Biochemist: The target is a bAvd-like domain-containing protein from the Parcubacteria group: MTELKICYLLWHSFLIDLPRLTRYTLGVKIDNLFTELLGITIAAQYTKRTDKLEFLEELNRKFDNLKYFITILWEAKGLSAGKYAQLSQKLTRIGQMLGGWIALLKRNSPN

The starting binder is a nanobody: EVQLVESGGGLVQPGGSLRLSCAASGSTFDILLMAWYRQAPGKGRELVAGIFEEWSRDYADSVKGRFTISRDNAKNTLYLQMNSLRPEDTAVYYCAFLVWDEEDGKVTLYWGQGTLVTVSS

Predicted structure:
């Protein structure tokens, strides 16, 4: 997923600027979630249609966890409002793409 | 507002090929995903193939290996190459675009009018 990769690179560019304690706690957790999600999106290219919906719903749940931890990082003063806004805008777009993909698969009706 | 125009449908014999096109036009918009659906007589609408960005393709099992979905980003055009066509592929084919509307900040699913594909001797 190209959008998720762009979002990760943006996040990674902010990682070095995090306060030291936050970097090695929430920063590492967020980075691990990002790289896990990137790995899952690569694997999704090879997922059969019959498994795809369940796979995407799990991906969406993990993506929601990522959004939650980034919000916590901002609330803990680890991100500036401007950096949080940039990440949030990209995360919203990715969430719309995932939700749209799930909705399209659910519209697949034999009737 | 976005308008989708399908083309390339027609009558073809079993084993033949067709290439469908779907061109998007309209005001400033951002396309999040593109798909082809089909609806055979008396049946529900089936998702045939979808593109989620440039890298992710999804196909119905019944068409995998025979159909290829592709896009031209410069032209906002979606293609469906249909090879080894069977009578069971007879349907009205619709394109669908999920579009981010900059003006409203909303995501809208647009549909084309459909193009008929008939596979018959």
């Amino acid at each position: 997923m190209t959008e998720l990769k762009i979002c990760y690179l943006l996040w990674h560019s902010f990682l070095i600027d995090l306060p030291r304690l936050t970097r090695y706690t929430l920063g590492v957790k967020i980075d691990n979630l990002f790289t896990e999600l990137l790995g899952i999106t690569i694997a999704a290219q090879y997922t059969k249609r019959t498994d795809k919906l369940e796979f995407l719903e799990e991906l969406n749940r993990k993506f929601d966890n990522l959004k939650y931890f980034i919000t916590i990082l901002w609330e803990a003063k680890g991100l500036s409002a401007g950096k949080y806004a940039q990440l949030s805008q990209k995360l919203t777009r990715i969430g719309q793409m995932l939700g749209g993909w799930i909705a399209l698969l659910k519209r697949n009706s034999p009737n | 507002e976005v308008q989708l125009v399908e083309s390339g449908g027609g009558l073809v014999q079993p084993g033949g090929s067709l290439r469908l096109s779907c061109a998007a036009s309209g005001s400033t918009f951002d396309i999040l995903l593109m798909a082809w659906y089909r609806q055979a007589p008396g049946k529900g609408r089936e998702l045939v193939a979808g593109i989620f960005e440039e890298w992710s393709r999804d196909y119905a099992d019944s068409v995998k290996g025979r159909f290829t979905i592709s896009r031209d980003n410069a032209k906002n055009t979606l293609y469906l190459q249909m090879n080894s066509l069977r009578p069971e592929d007879t349907a009205v084919y619709y394109c669908a675009f999920l579009v981010w509307d900059e003006e409203d900040g909303k995501v809208t699913l647009y549909w084309g009018q459909g193009t008929l594909v008939t596979v018959s001797s």

Where do they meet?

Structural biologist: Mostly along the target's helices. Numbering each chain sequentially, binder Leu32, Leu33 and Phe52 cover a largely hydrophobic patch around target Met97, Trp101 and Leu104. Binder Asp30 forms a salt bridge with target Arg93, and binder Asp58 with target Arg49 and Lys52. All structures and binding outcomes here are computed, not measured.

Biochemist: Call the best design so far the parent sequence. With Phe52Tyr, Glu53Gln and Asp58Ser, is it predicted to bind more weakly or more strongly?

Structural biologist: Far more weakly, most likely. Ser58 cannot keep the salt bridges, and Tyr52 adds a hydroxyl near target Trp101, but the three effects cannot be separated.

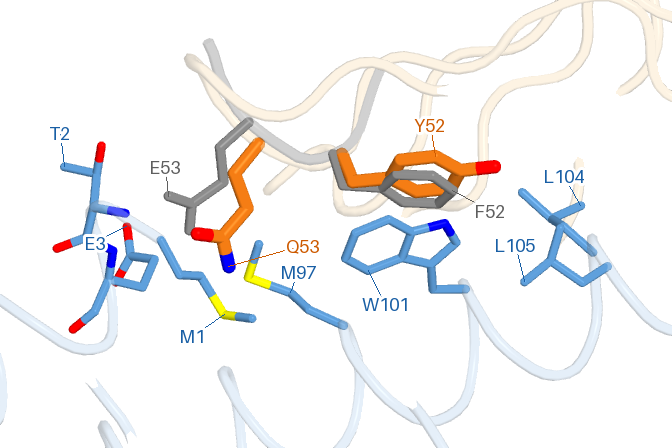
Glu53Gln and Phe52Tyr overlaid on the earlier pose near target Glu3 and Trp101, with old side chains gray, new ones orange and target residues blue. Each close-up shows one of several predicted models, with close polar atoms joined by dashes; the description keeps to bonds found in a majority of the models.

Biochemist: Are Leu32Trp, Phe52Tyr and Trp55Tyr likely to reinforce the interaction?

Structural biologist: No, they are expected to undermine it severely. Binder Leu32 lies against target Arg93 and Met97, where tryptophan may be too bulky, though no reliable structure emerges to confirm that.

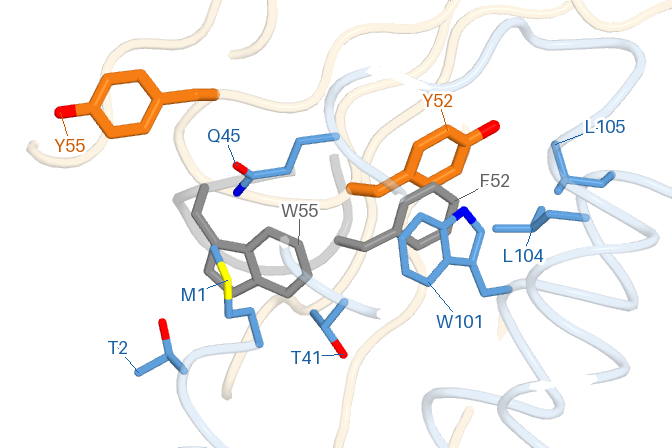
Trp55Tyr and Phe52Tyr near target Gln45 and Trp101.

Biochemist: Do Glu53Arg, Trp55Ser and Arg57Thr, all in CDR2, make a better predicted binder?

Structural biologist: No, a far poorer one is expected. Binder Glu53 hydrogen-bonds to the backbone of target Thr2 and Glu3. Arginine probably cannot substitute, and serine offers little of Trp55's packing surface.

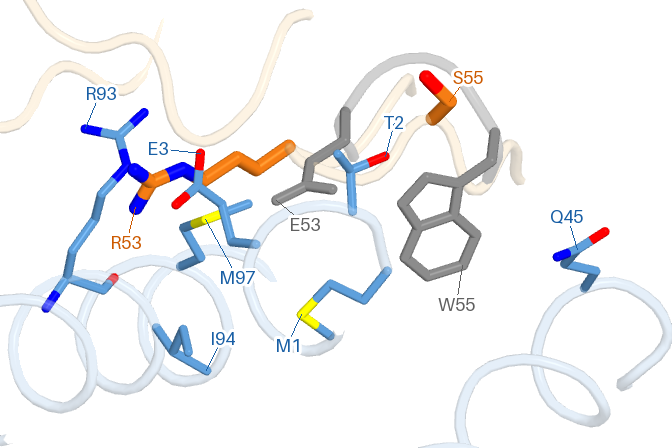
Glu53Arg and Trp55Ser overlaid on the earlier pose near target Thr2, Glu3 and Gln45.

Biochemist: Is binding up, down or flat after Phe52Leu alone?

Structural biologist: Sharply down, in the prediction. The phenylalanine ring rests on target Trp101, and leucine, though hydrophobic, presumably fits it less well.

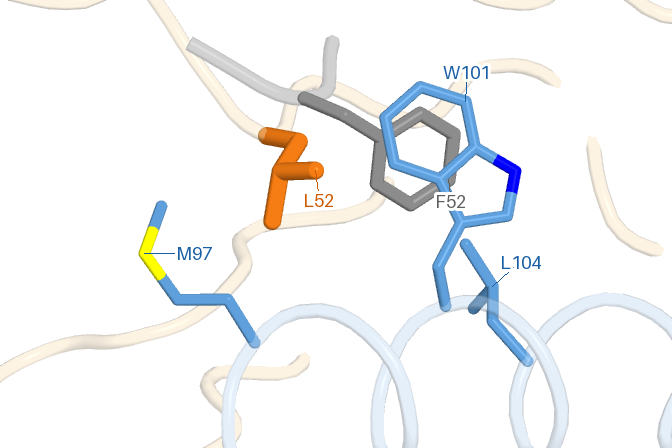
Phe52Leu near target Met97, Trp101 and Leu104.

Biochemist: Do Asp30Ser, Leu33Met and Tyr59Ser improve modelled binding, or are they a liability?

Structural biologist: A major predicted liability. Ser30 gives up the charge pairing with target Arg93, and methionine may disturb the fit binder Leu33 has against target Gly100, Trp101 and Leu104.

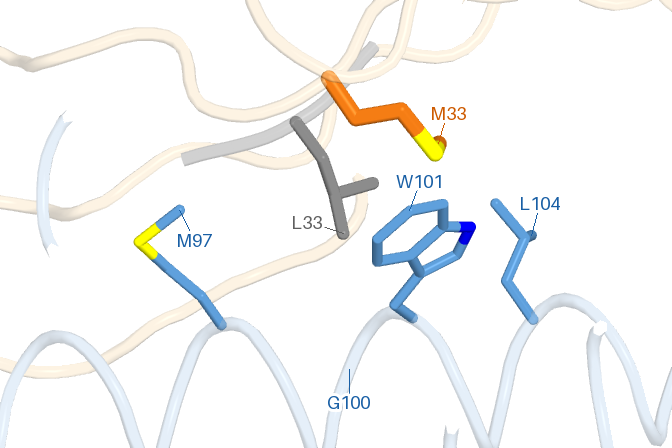
Leu33Met near target Gly100, Trp101 and Leu104.

Biochemist: Does predicted binding get worse or better with Phe52Met, Asp58Trp and Tyr59Trp?

Structural biologist: Much worse, most likely. The binder loses both its ring against target Trp101 and its charge facing target Arg49 and Lys52. Either could be responsible.

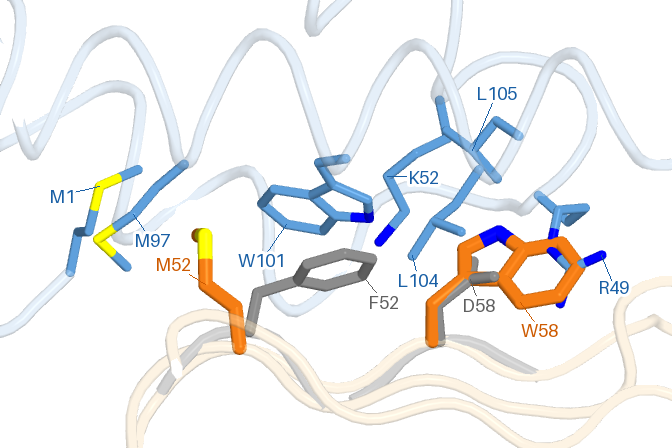
Asp58Trp and Phe52Met overlaid on the earlier pose near target Arg49, Lys52 and Trp101.

Biochemist: Is the variant with Asp58Tyr alone expected to bind more weakly than the parent sequence, or more strongly?

Structural biologist: Far more weakly, most likely. This trial isolates position 58 and suggests that an aromatic ring is no substitute for two salt bridges.

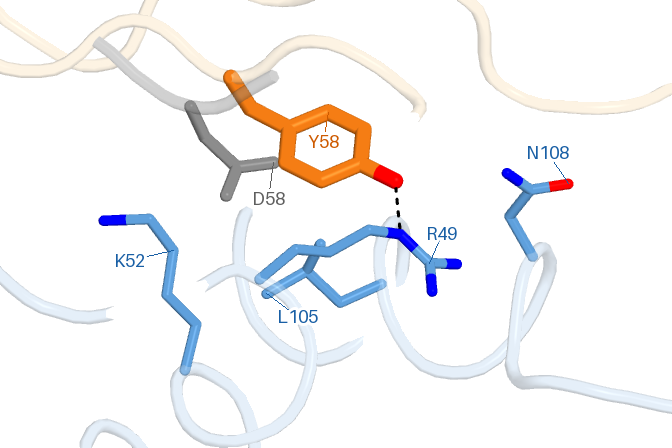
Asp58Tyr near target Arg49 and Lys52.

Biochemist: Is the modelled interaction reinforced by Leu109Met in CDR3?

Structural biologist: No, likely undermined, though less severely. Binder Leu109 sits against target Leu104 and Arg107. Flexible methionine may settle there less readily, but its placement is uncertain.

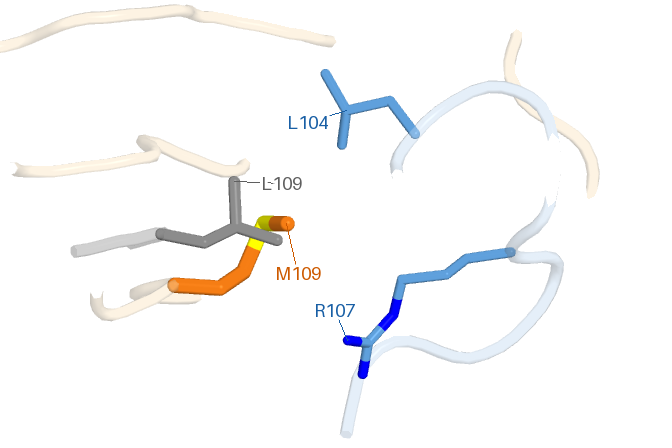
Leu109Met near target Leu104 and Arg107.

Biochemist: Is the version with Trp55His, Tyr59Lys and Val107Ile predicted to be a better binder?

Structural biologist: No, it is expected to be much poorer. Histidine is smaller than Trp55, which spans target Met1, Thr2, Thr41 and Gln45, and Lys59 could be repelled by target Arg49. Neither explanation is certain.

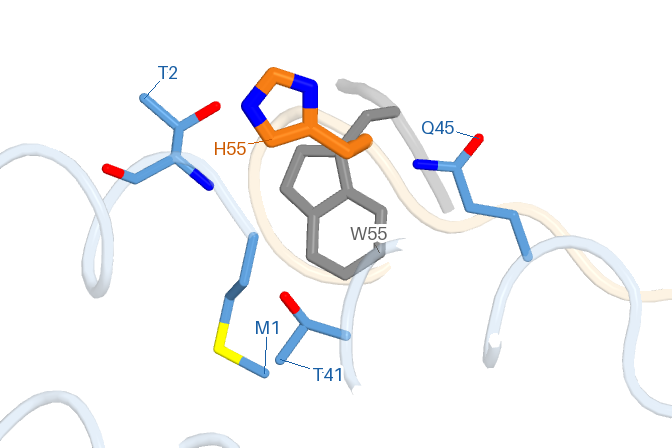
Trp55His overlaid on the earlier pose near target Met1, Thr2, Thr41 and Gln45.

Biochemist: Up, down or flat after Leu32Phe, Phe52Val and Trp100Thr?

Structural biologist: Predicted binding is far down. Valine may fall short of target Trp101, and threonine of target Gln96, which binder Trp100 leans on. The extra bulk at binder position 32 could also matter.

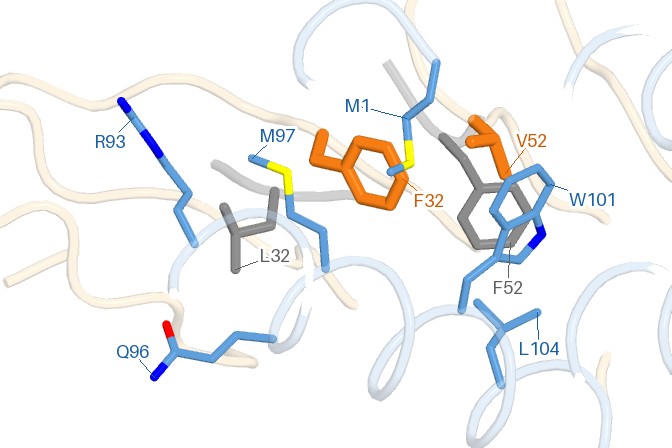
Leu32Phe and Phe52Val near target Arg93, Met97 and Trp101.

Biochemist: Are Trp55Tyr, Ser56Ile and Arg57Thr an improvement or a liability?

Structural biologist: They improve predicted binding, and this becomes the parent sequence. Where Ser56 only grazes target Trp101, Ile56 packs against it, plausibly burying more hydrophobic surface. Tyr55 trades tryptophan's packing for a hydrogen bond from its own backbone to target Gln45, while position 57 stays peripheral. No single replacement can take the credit.

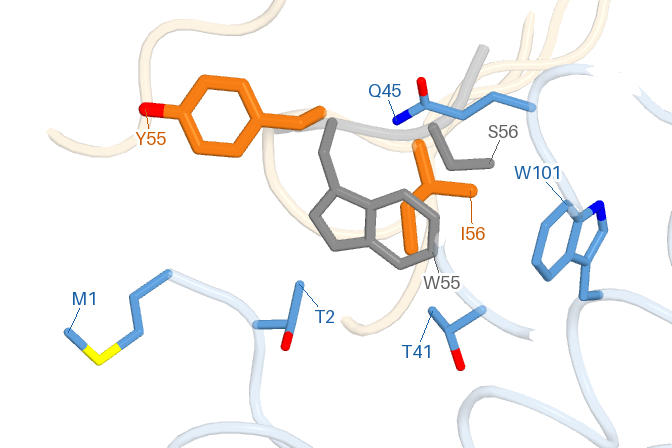
Trp55Tyr and Ser56Ile near target Gln45 and Trp101.

Biochemist: From there, does computed binding get worse or better with Ala35Ile, Ile56Met and Trp100Tyr?

Structural biologist: Much worse, most likely. Binder Ala35 just reaches target Leu104, so isoleucine may crowd that spot, and Met56 may lose the new fit on target Trp101.

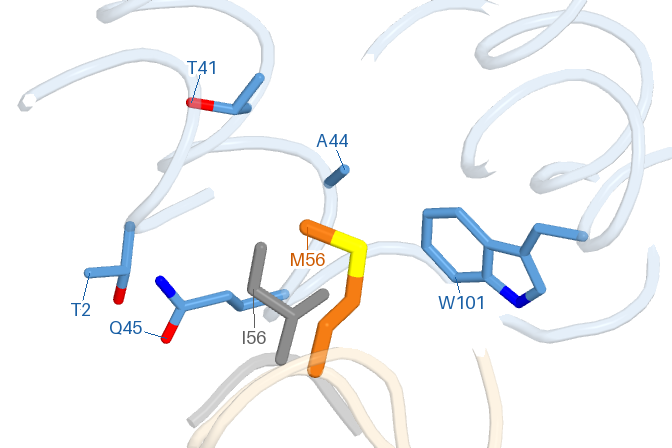
Ile56Met near target Gln45 and Trp101.

Biochemist: Are Leu32Arg, Ala35Arg and Trp100Leu expected to weaken binding or strengthen it?

Structural biologist: Weaken it greatly, most likely. Binder Leu32 now contacts target Gln96 and Met97, and Ala35 is near target Leu104. Two long, charged side chains probably suit this largely nonpolar surface poorly.

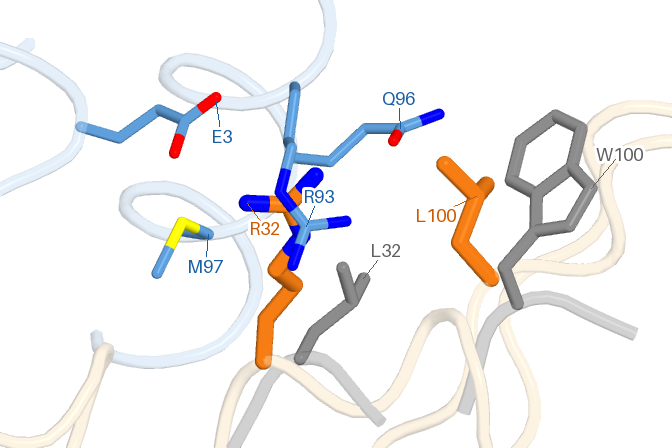
Leu32Arg and Trp100Leu overlaid on the earlier pose near target Gln96 and Met97.

Biochemist: Is Asp58Asn likely to reinforce the interaction?

Structural biologist: No, it is predicted to undermine it badly. Asparagine keeps aspartate's size but lacks its charge, which points to the salt bridges with target Arg49 and Lys52 as what matters.

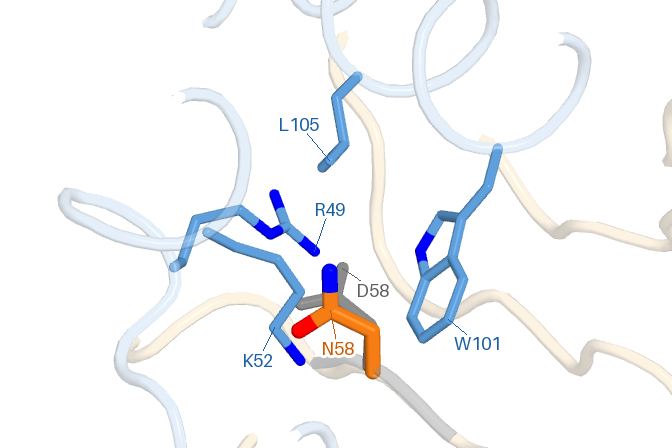
Asp58Asn overlaid on the earlier pose near target Arg49 and Lys52.

Biochemist: Are Asp30Val, Phe52Ile and Trp100Tyr expected to give a better binder than the parent sequence?

Structural biologist: Yes, it is predicted to be better, and all three carry forward. Ile52 keeps the contact with target Trp101 and adds target Met97, while Tyr100 stays against target Gln96. Val30 loses the salt bridge to target Arg93, so the contacts explain the gain only partly. Since leucine fares badly at 52, either exact shape or the changed surroundings may matter.

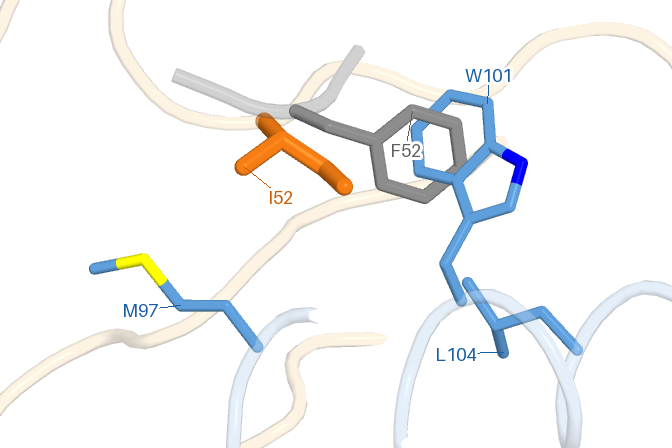
Phe52Ile near target Met97, Trp101 and Leu104.

Biochemist: Is binding up, down or flat after Val107Ser?

Structural biologist: Up, by prediction, so the serine stays. Valine merely rests against target Gln96, whereas serine also hydrogen-bonds to it through both backbone and side chain, which plausibly suits that polar amide. Elsewhere, binder Glu102 gains a salt bridge with target Arg93.

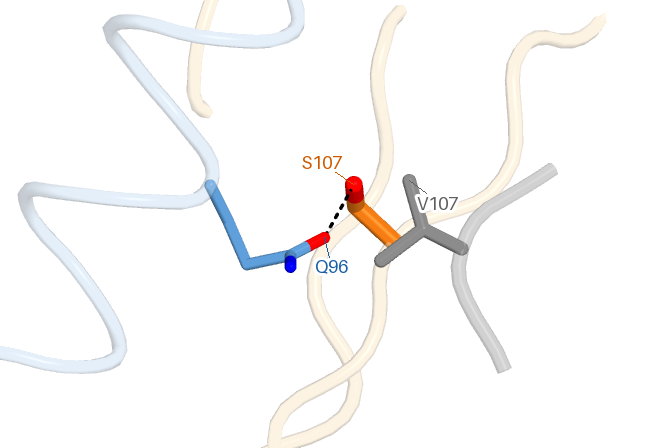
Val107Ser beside target Gln96.

Biochemist: Do Leu32Asn, Tyr100Arg and Leu109Phe improve predicted binding, or are they a liability?

Structural biologist: A large liability, as modelled. Asn32 loses leucine's packing on target Arg93, Gln96 and Met97, and Arg100 only brushes target Gln96. Phe109 adds contacts with target Ala103 and Leu104, apparently too little to compensate.

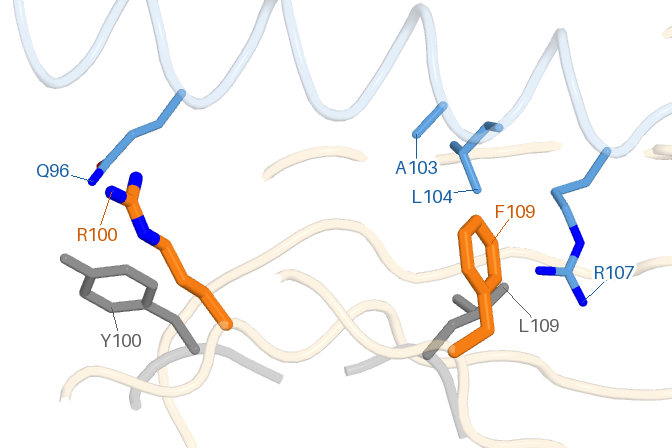
Tyr100Arg and Leu109Phe near target Gln96, Leu104 and Arg107, with the old binder overlaid on the new pose.

Biochemist: Which design is best overall?

Structural biologist: The one carrying Asp30Val, Phe52Ile, Trp55Tyr, Ser56Ile, Arg57Thr, Trp100Tyr and Val107Ser. Its interface is confidently modelled, and it is predicted to bind far better than the start: EVQLVESGGGLVQPGGSLRLSCAASGSTFVILLMAWYRQAPGKGRELVAGIIEEYITDYADSVKGRFTISRDNAKNTLYLQMNSLRPEDTAVYYCAFLVYDEEDGKSTLYWGQGTLVTVSS

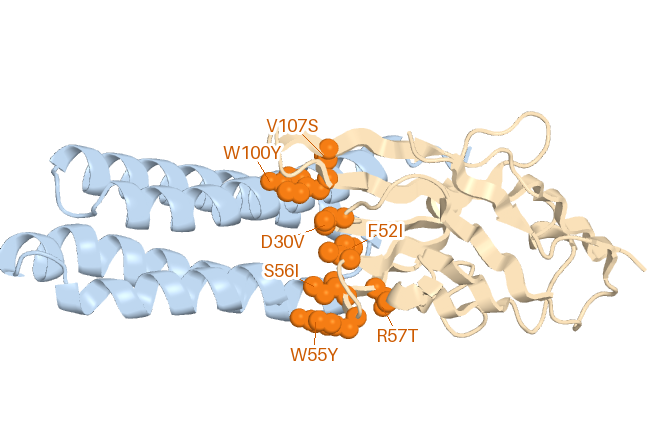
The final complex, with the target pale blue, the binder pale orange and side chains that differ from the start as orange spheres.

Biochemist: What does this target want from a binder?

Structural biologist: The predictions favor branched hydrophobic side chains, binder Leu32, Leu33, Ile52 and Ile56, over the patch of target Met97, Trp101 and Leu104. Framework Tyr37 and Leu47 extend that cover.

Around it they favor polar partners. The clearest is a negative charge at binder 58 for target Arg49 and Lys52. Binder Glu53 and Tyr55 hydrogen-bond near the target's N-terminus, Ser107 bonds to target Gln96 beside an aromatic ring at binder 100, and binder Glu102 pairs with target Arg93.

They disfavor neutralizing Asp58 and, at least in the starting binder, leucine at 52 or methionine at 109. Polar residues at 32, bulk at 35 and nonaromatic residues at 100 also look risky, though those appear only alongside other replacements.